The binder covers a mostly helical patch of its target, where small alanine and glycine residues lie among glutamates and an exposed phenylalanine, with a strand and loops at the edges. The target is an SDR family NAD(P)-dependent oxidoreductase from Bradyrhizobium, possibly just one domain of it, and the binder is a 115-residue nanobody. All structures and all gains or losses in binding described here come from computation, with no experiment to confirm them.

Target sequence: MNDRFKDKVIIVTGAGNGIGAAAARRFHGEGAIVVLNGRREFKLAEVGAELGTDRCMIRSGDVSIAEDVESLVANVVQRFGRIDILVN

Starting nanobody: EVQLVESGGGLVQAGESLRLSCAASGSISSAALVGWYRQPPGKQREGVAAIFADGSKFYAESVKGRFAISKANAKNTVYLQMNSLRPEDTAVYYCKVFKPGKKYWGQGTQVTVSS

In silico complex, binder last:
Amino acid sequence: MNDRFKDKVIIVTGAGNGIGAAAARRFHGEGAIVVLNGRREFKLAEVGAELGTDRCMIRSGDVSIAEDVESLVANVVQRFGRIDILVN
Amino acid sequence: EVQLVESGGGLVQAGESLRLSCAASGSISSAALVGWYRQPPGKQREGVAAIFADGSKFYAESVKGRFAISKANAKNTVYLQMNSLRPEDTAVYYCKVFKPGKKYWGQGTQVTVSS
């Protein structure tokens, strides 16, 4: 009912640490599809597991590297068809 | 309530392989994450490998290319194939199952790799 971000696709960078993880949790709890991005793949998997099984994608990478950003964007668009918000 | 029992640990020589198994007393098909962690002597527990709910697999950098995680939902069992073992892989290995609202840990199995 109060799904403020229902069906929005949100990429959260630095999602494997405290602030990023908290942001991801908030958006996901408000209905978003959340893409967890960061350099530490296993930490991202742990955050994703805490959120639950649906509306969550894990994509490791370094956003300071152009190739990683291009891959991130391409894969998110391929899976979900859109990107609505990017959170740094 | 899910209970986890690890098996397959032991003493091996560097370069050899081991396969760990984790038998769950209940269904793991609904788990958000199933995985393996390890605690080396005198060090903190660290993540080794995991399977996320969508089937995606994740590995620690130190084990990529050498270890492979899998699961058999029909058998409620998680596996860790460990190849090209090194002395630094010596640790107690723990299985973890993460369900919404609950985390389950096994009791651990010792893996010792001699040089």

Numbering runs sequentially along each chain and follows no antibody scheme. Substitutions are always in the binder. Each design is built on and compared with the reference, the best design so far, which is initially the starting nanobody.

What does Tyr59Ile do in CDR2?

Prediction: Affinity decreases. Tyr59 only grazes target Glu41, yet with isoleucine the complex cannot be modelled reliably. So faint a contact does not explain the loss, though the tyrosine may support the binder's own structure.

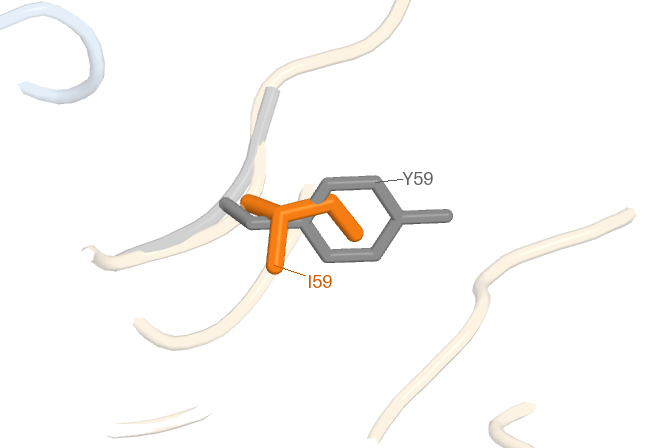
Tyr59Ile laid onto the reference pose, with no target residue near enough to draw; close-ups show old side chains in gray, new ones in orange and target residues in blue. Each close-up shows one of several predicted models, with close polar atoms joined by dashes; the discussion ignores those that don't recur across predictions.

How does Phe98Tyr fare in CDR3?

Prediction: The design scores level with the reference. Phe98 rests against target Ala49 and Glu50, while tyrosine keeps only Ala49. The added hydroxyl seems tolerated without offering anything, and the reference stands.

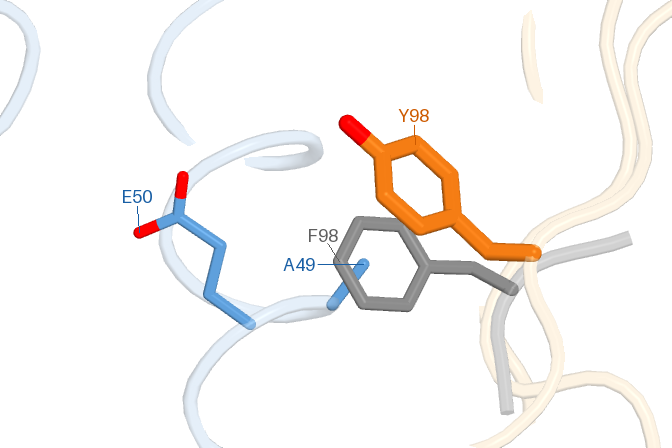
Phe98Tyr with target Ala49 and Glu50.

And Pro100Gly, further along that loop?

Prediction: Affinity is essentially unchanged. Neither residue makes lasting contact with the target, and the extra flexibility of glycine has no evident effect. Pro100 stays.

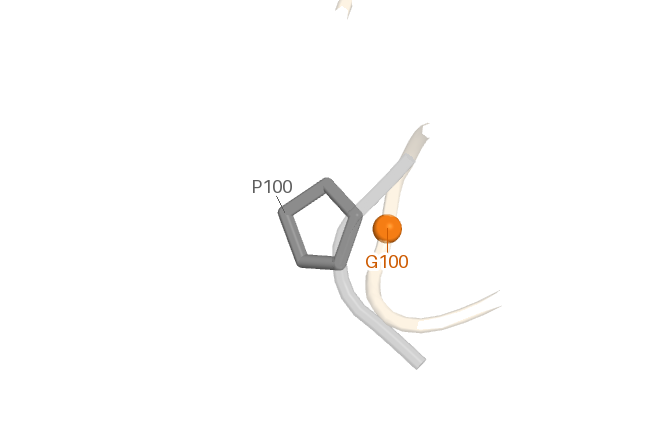
Pro100Gly, with the old binder laid onto the new pose and no target residue near enough to draw.

What comes of Ala32Asp + Ala53Gly + Phe58Ser + Phe98Trp?

Prediction: This design scores below the reference, and its pose is uncertain. In the reference, Ala32 and Phe98 meet target Ala49, Ala53 meets target Thr53, and Phe58 lies across target Glu41, Ala45 and Ile58. Removing that broad ring or adding an aspartate near the target's glutamates could be costly, but the effects cannot be separated.

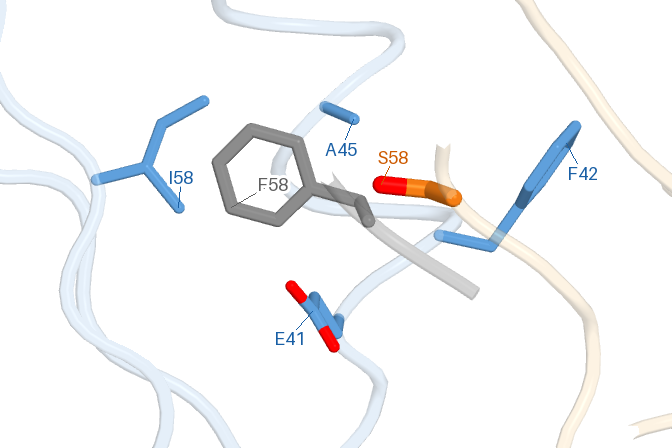
Phe58Ser with target Glu41, Phe42, Ala45 and Ile58.

What about Ala31Arg + Phe52Tyr + Asp54Glu + Lys57Pro?

Prediction: Affinity stays about the same, so none is kept. Where Phe52 packs against target Gly48, Ala49 and Ile58, tyrosine hydrogen-bonds to the Ala49 backbone. Glu54 loses the salt bridge that Asp54 makes with target Arg79. Arg31 now brushes target Thr53 as binder Ala53 leaves it, and position 57 still just reaches target Glu41. Gains and losses may cancel.

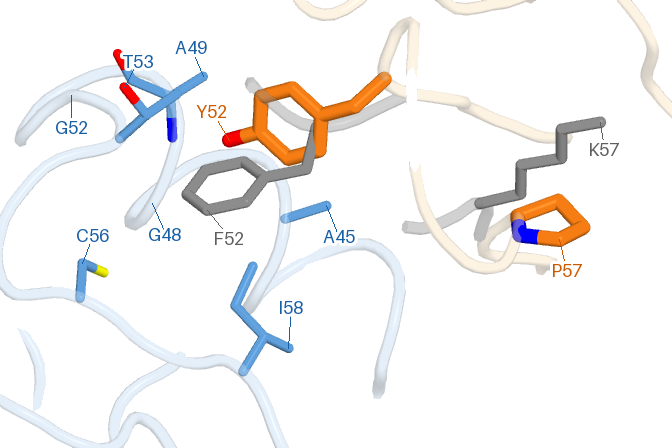
Phe52Tyr and Lys57Pro with target residues including Ala45, Gly48, Ala49 and Ile58.

Where does Ala32Gln + Lys57Thr + Phe58Tyr + Phe98Tyr land?

Prediction: Affinity increases, and this design becomes the reference. Tyr58 preserves the ring's packing on target Glu41, Ala45 and Ile58. Gln32 only skims target Ala49 and Gly52, Thr57 stays marginal, and Tyr98 holds target Ala49 but not Glu50. Binder Phe52 gains target Ala45, while binder Ala53 loses target Thr53. Phe98Tyr alone is neutral, which hints that the benefit involves the other substitutions, but none can be singled out.

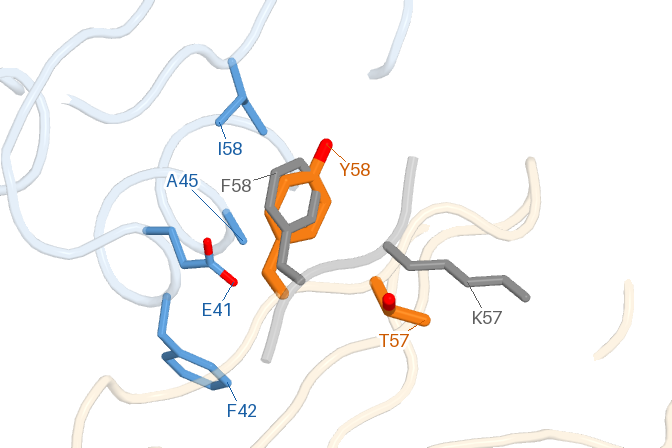
Phe58Tyr and Lys57Thr with target Glu41, Phe42, Ala45 and Ile58.

What happens with Tyr58Thr?

Prediction: Affinity decreases sharply, and no dependable pose emerges. The short, branched threonine probably cannot span target Glu41, Ala45 and Ile58 as the flat tyrosine ring does.

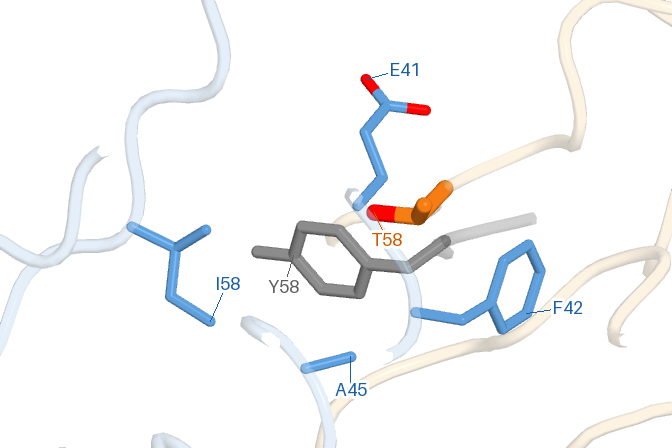
Tyr58Thr with target Glu41, Phe42, Ala45 and Ile58.

How does Tyr58His compare?

Prediction: It scores below the reference. Histidine keeps the tyrosine's packing partners and adds a hydrogen bond to target Glu41. However, the binder's Tyr59 backbone loses its own bond to Glu41, and binder Phe52 trades target Ala49 for Thr53. A smaller, more polar ring appears to be only a partial substitute.

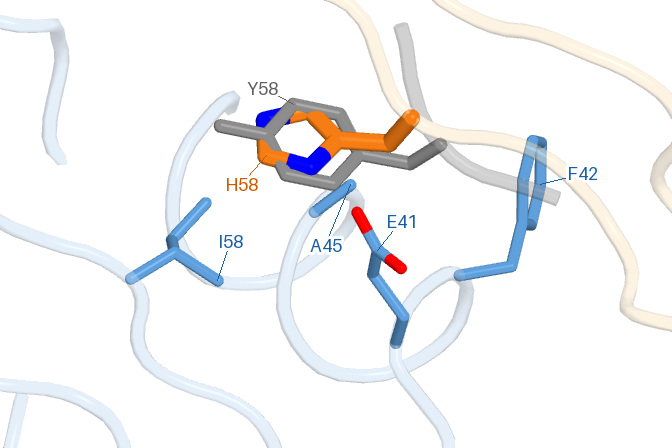
Tyr58His with target Glu41, Phe42, Ala45 and Ile58.

And Tyr58Ser?

Prediction: The design scores far below the reference, with no trustworthy pose. Serine offers a hydroxyl but almost no surface to lay over target Ala45 and Ile58, suggesting that a hydroxyl cannot stand in for the ring.

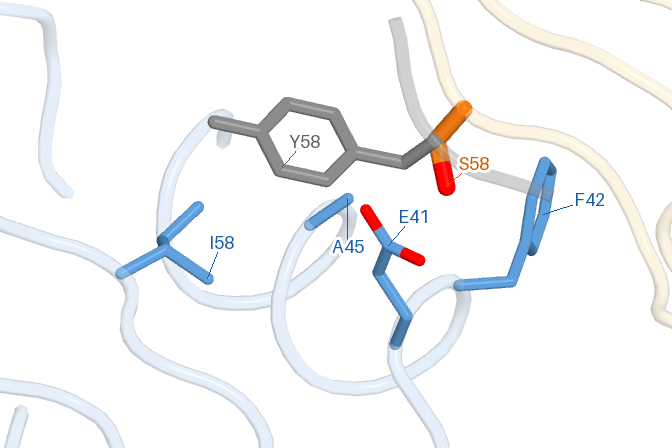
Tyr58Ser with target Glu41, Phe42, Ala45 and Ile58.

What does Lys103Ser do in CDR3?

Prediction: Affinity increases, making this the new reference. Neither lysine nor serine touches the target steadily. Elsewhere, binder Leu33 loses target Ala45, and binder Glu61 comes close to the like-charged target Glu41. These shifts do not account for the gain.

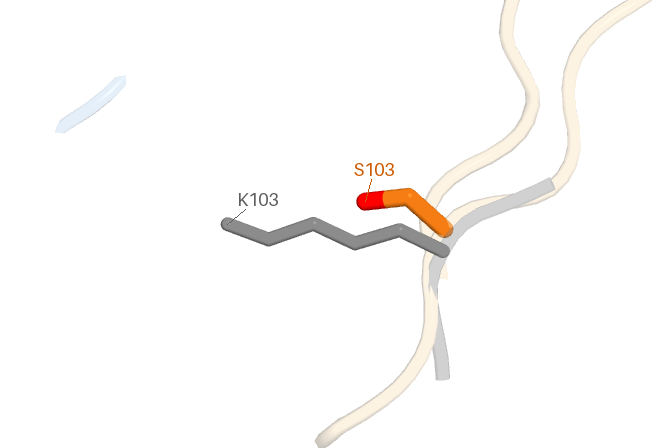
Lys103Ser, with no target residue near enough to draw.

What is the effect of Phe52Leu in CDR2?

Prediction: The design scores far above the reference and replaces it. Phenylalanine touches target Ala45, Gly48, Ala49 and Ile58, whereas leucine keeps just Ala45, and binder Asp54 now packs against target Thr53. A more compact hydrophobic side chain may let the loop settle better on the helix, even though it touches less of it.

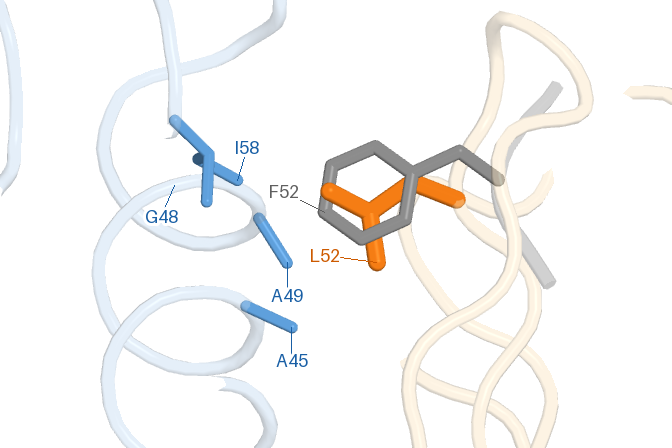
Phe52Leu with target Ala45, Gly48, Ala49 and Ile58.

How does Gln32Phe + Asp54Ser + Tyr58Met + Tyr59Arg fare?

Prediction: Affinity decreases greatly, and the binder cannot be placed with confidence. In the reference, Gln32 meets target Ala49, Asp54 meets target Thr53, Tyr58 covers its usual patch, and the Tyr59 backbone bonds to target Glu41. Earlier results make the loss of either tyrosine a suspect, but this design isolates neither.

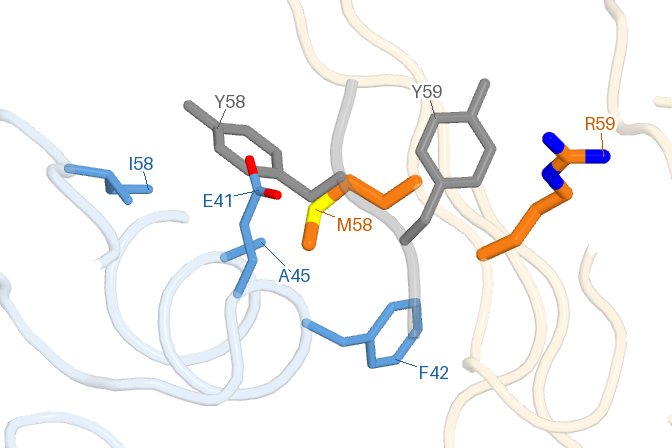
Tyr58Met and Tyr59Arg with target Glu41, Phe42, Ala45 and Ile58.

What about Leu52Ser?

Prediction: It scores far below the reference. Leucine packs against target Ala45, but serine finds no stable partner. Binder Leu33 picks up Ala45, while binder Asp54 and Tyr98 lose target Thr53 and Glu50, respectively, and binder Glu61 moves away from target Glu41. Position 52 evidently needs some nonpolar bulk, so smaller is not simply better.

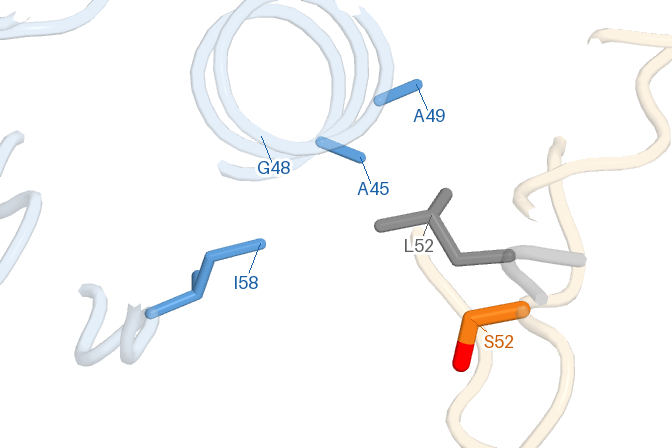
Leu52Ser with target Ala45, Gly48, Ala49 and Ile58.

What does Leu33Pro do in CDR1?

Prediction: Affinity decreases. Leucine reaches target Glu46 and Ala49, and proline only Ala49. Binder Gln32 loses target Ala49, binder Tyr37 stops packing on target Glu46, and binder Leu52 slides from target Ala45 to Ala49. Proline's shorter reach and constrained backbone probably disturb the fit of its neighbors.

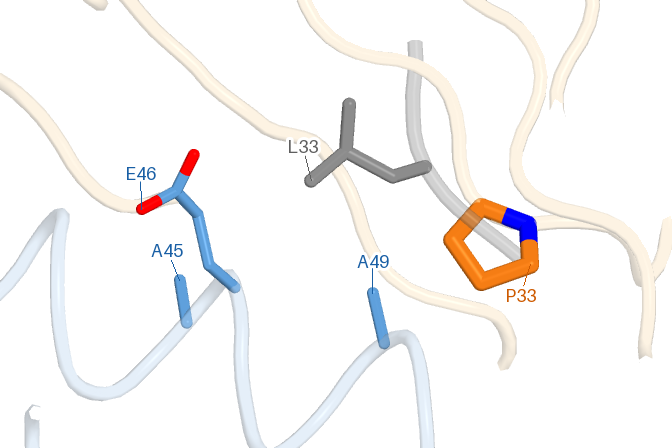
Leu33Pro with target Ala45, Glu46 and Ala49.

What happens with Tyr58Asp?

Prediction: There is a large decrease in affinity, and the pose is unresolved. Aspartate gives up the ring that covers target Ala45 and Ile58 and would put a negative charge near target Glu41. Since neutral serine and threonine fare badly too, lost packing may be explanation enough.

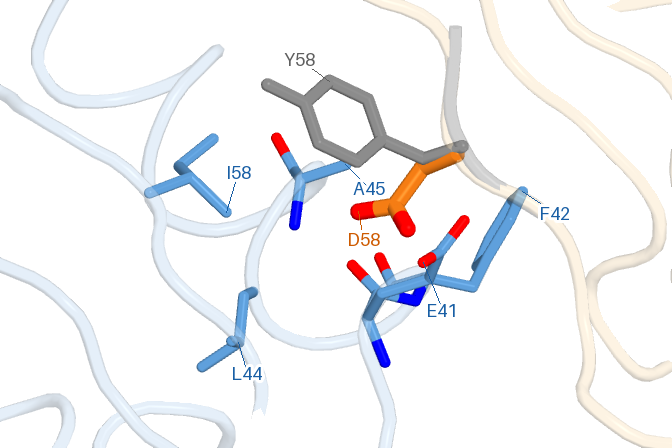
Tyr58Asp laid onto the reference pose, with target Glu41, Phe42, Leu44, Ala45 and Ile58.

And Ala53Gly in CDR2?

Prediction: The design scores on a par with the reference, which is retained. Alanine hardly reaches target Thr53, glycine has no lasting contact, and binder Leu52 gains target Ala49. The methyl group appears to contribute little.

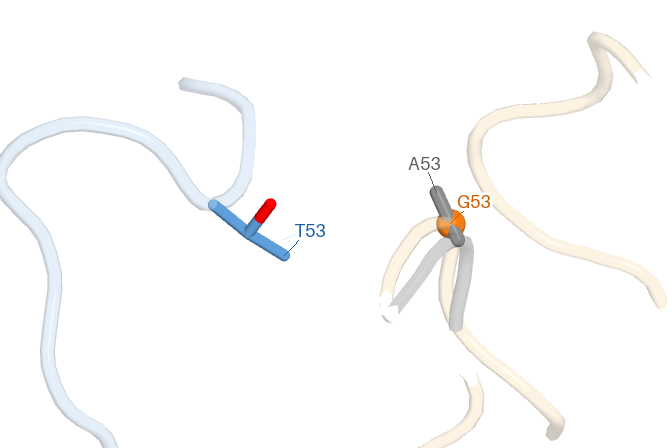
Ala53Gly with target Thr53.

The best design overall carries Ala32Gln + Phe52Leu + Lys57Thr + Phe58Tyr + Phe98Tyr + Lys103Ser. It scores far above the starting nanobody in predicted affinity, and its interface is modelled with confidence.

Final nanobody: EVQLVESGGGLVQAGESLRLSCAASGSISSAQLVGWYRQPPGKQREGVAAILADGSTYYAESVKGRFAISKANAKNTVYLQMNSLRPEDTAVYYCKVYKPGKSYWGQGTQVTVSS

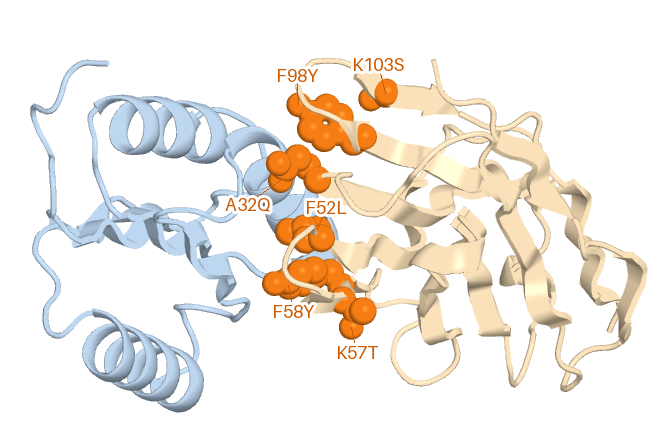
The whole final complex, with the target in pale blue, the binder in pale orange and side chains that differ from the start as orange spheres.

On this target, the predictions favor a binder that covers the helix from Glu41 to Glu50 with well-fitted nonpolar surfaces. Binder position 58 wants a large aromatic ring, tyrosine or phenylalanine, over target Glu41, Ala45 and Ile58. Position 52 wants a medium hydrophobic side chain against target Ala45, with leucine preferred to phenylalanine. Binder Leu33 and an aromatic residue at 98 cover target Ala49 and the neighboring glutamates.

The final model also has polar anchors: binder Tyr37 hydrogen-bonds to target Glu46, while the binder's Tyr59 backbone and Lys64 engage target Glu41. Binder Tyr37 and Ala50 also pack against target Phe42, although positions 37, 50 and 64 are never varied. Serine is favored over lysine at binder position 103 for no evident reason, and glycine is tolerated at 53 and 100. The predictions argue against short polar or acidic residues at 58 and, less strongly, histidine there, as well as serine at 52, proline at 33 and isoleucine at 59.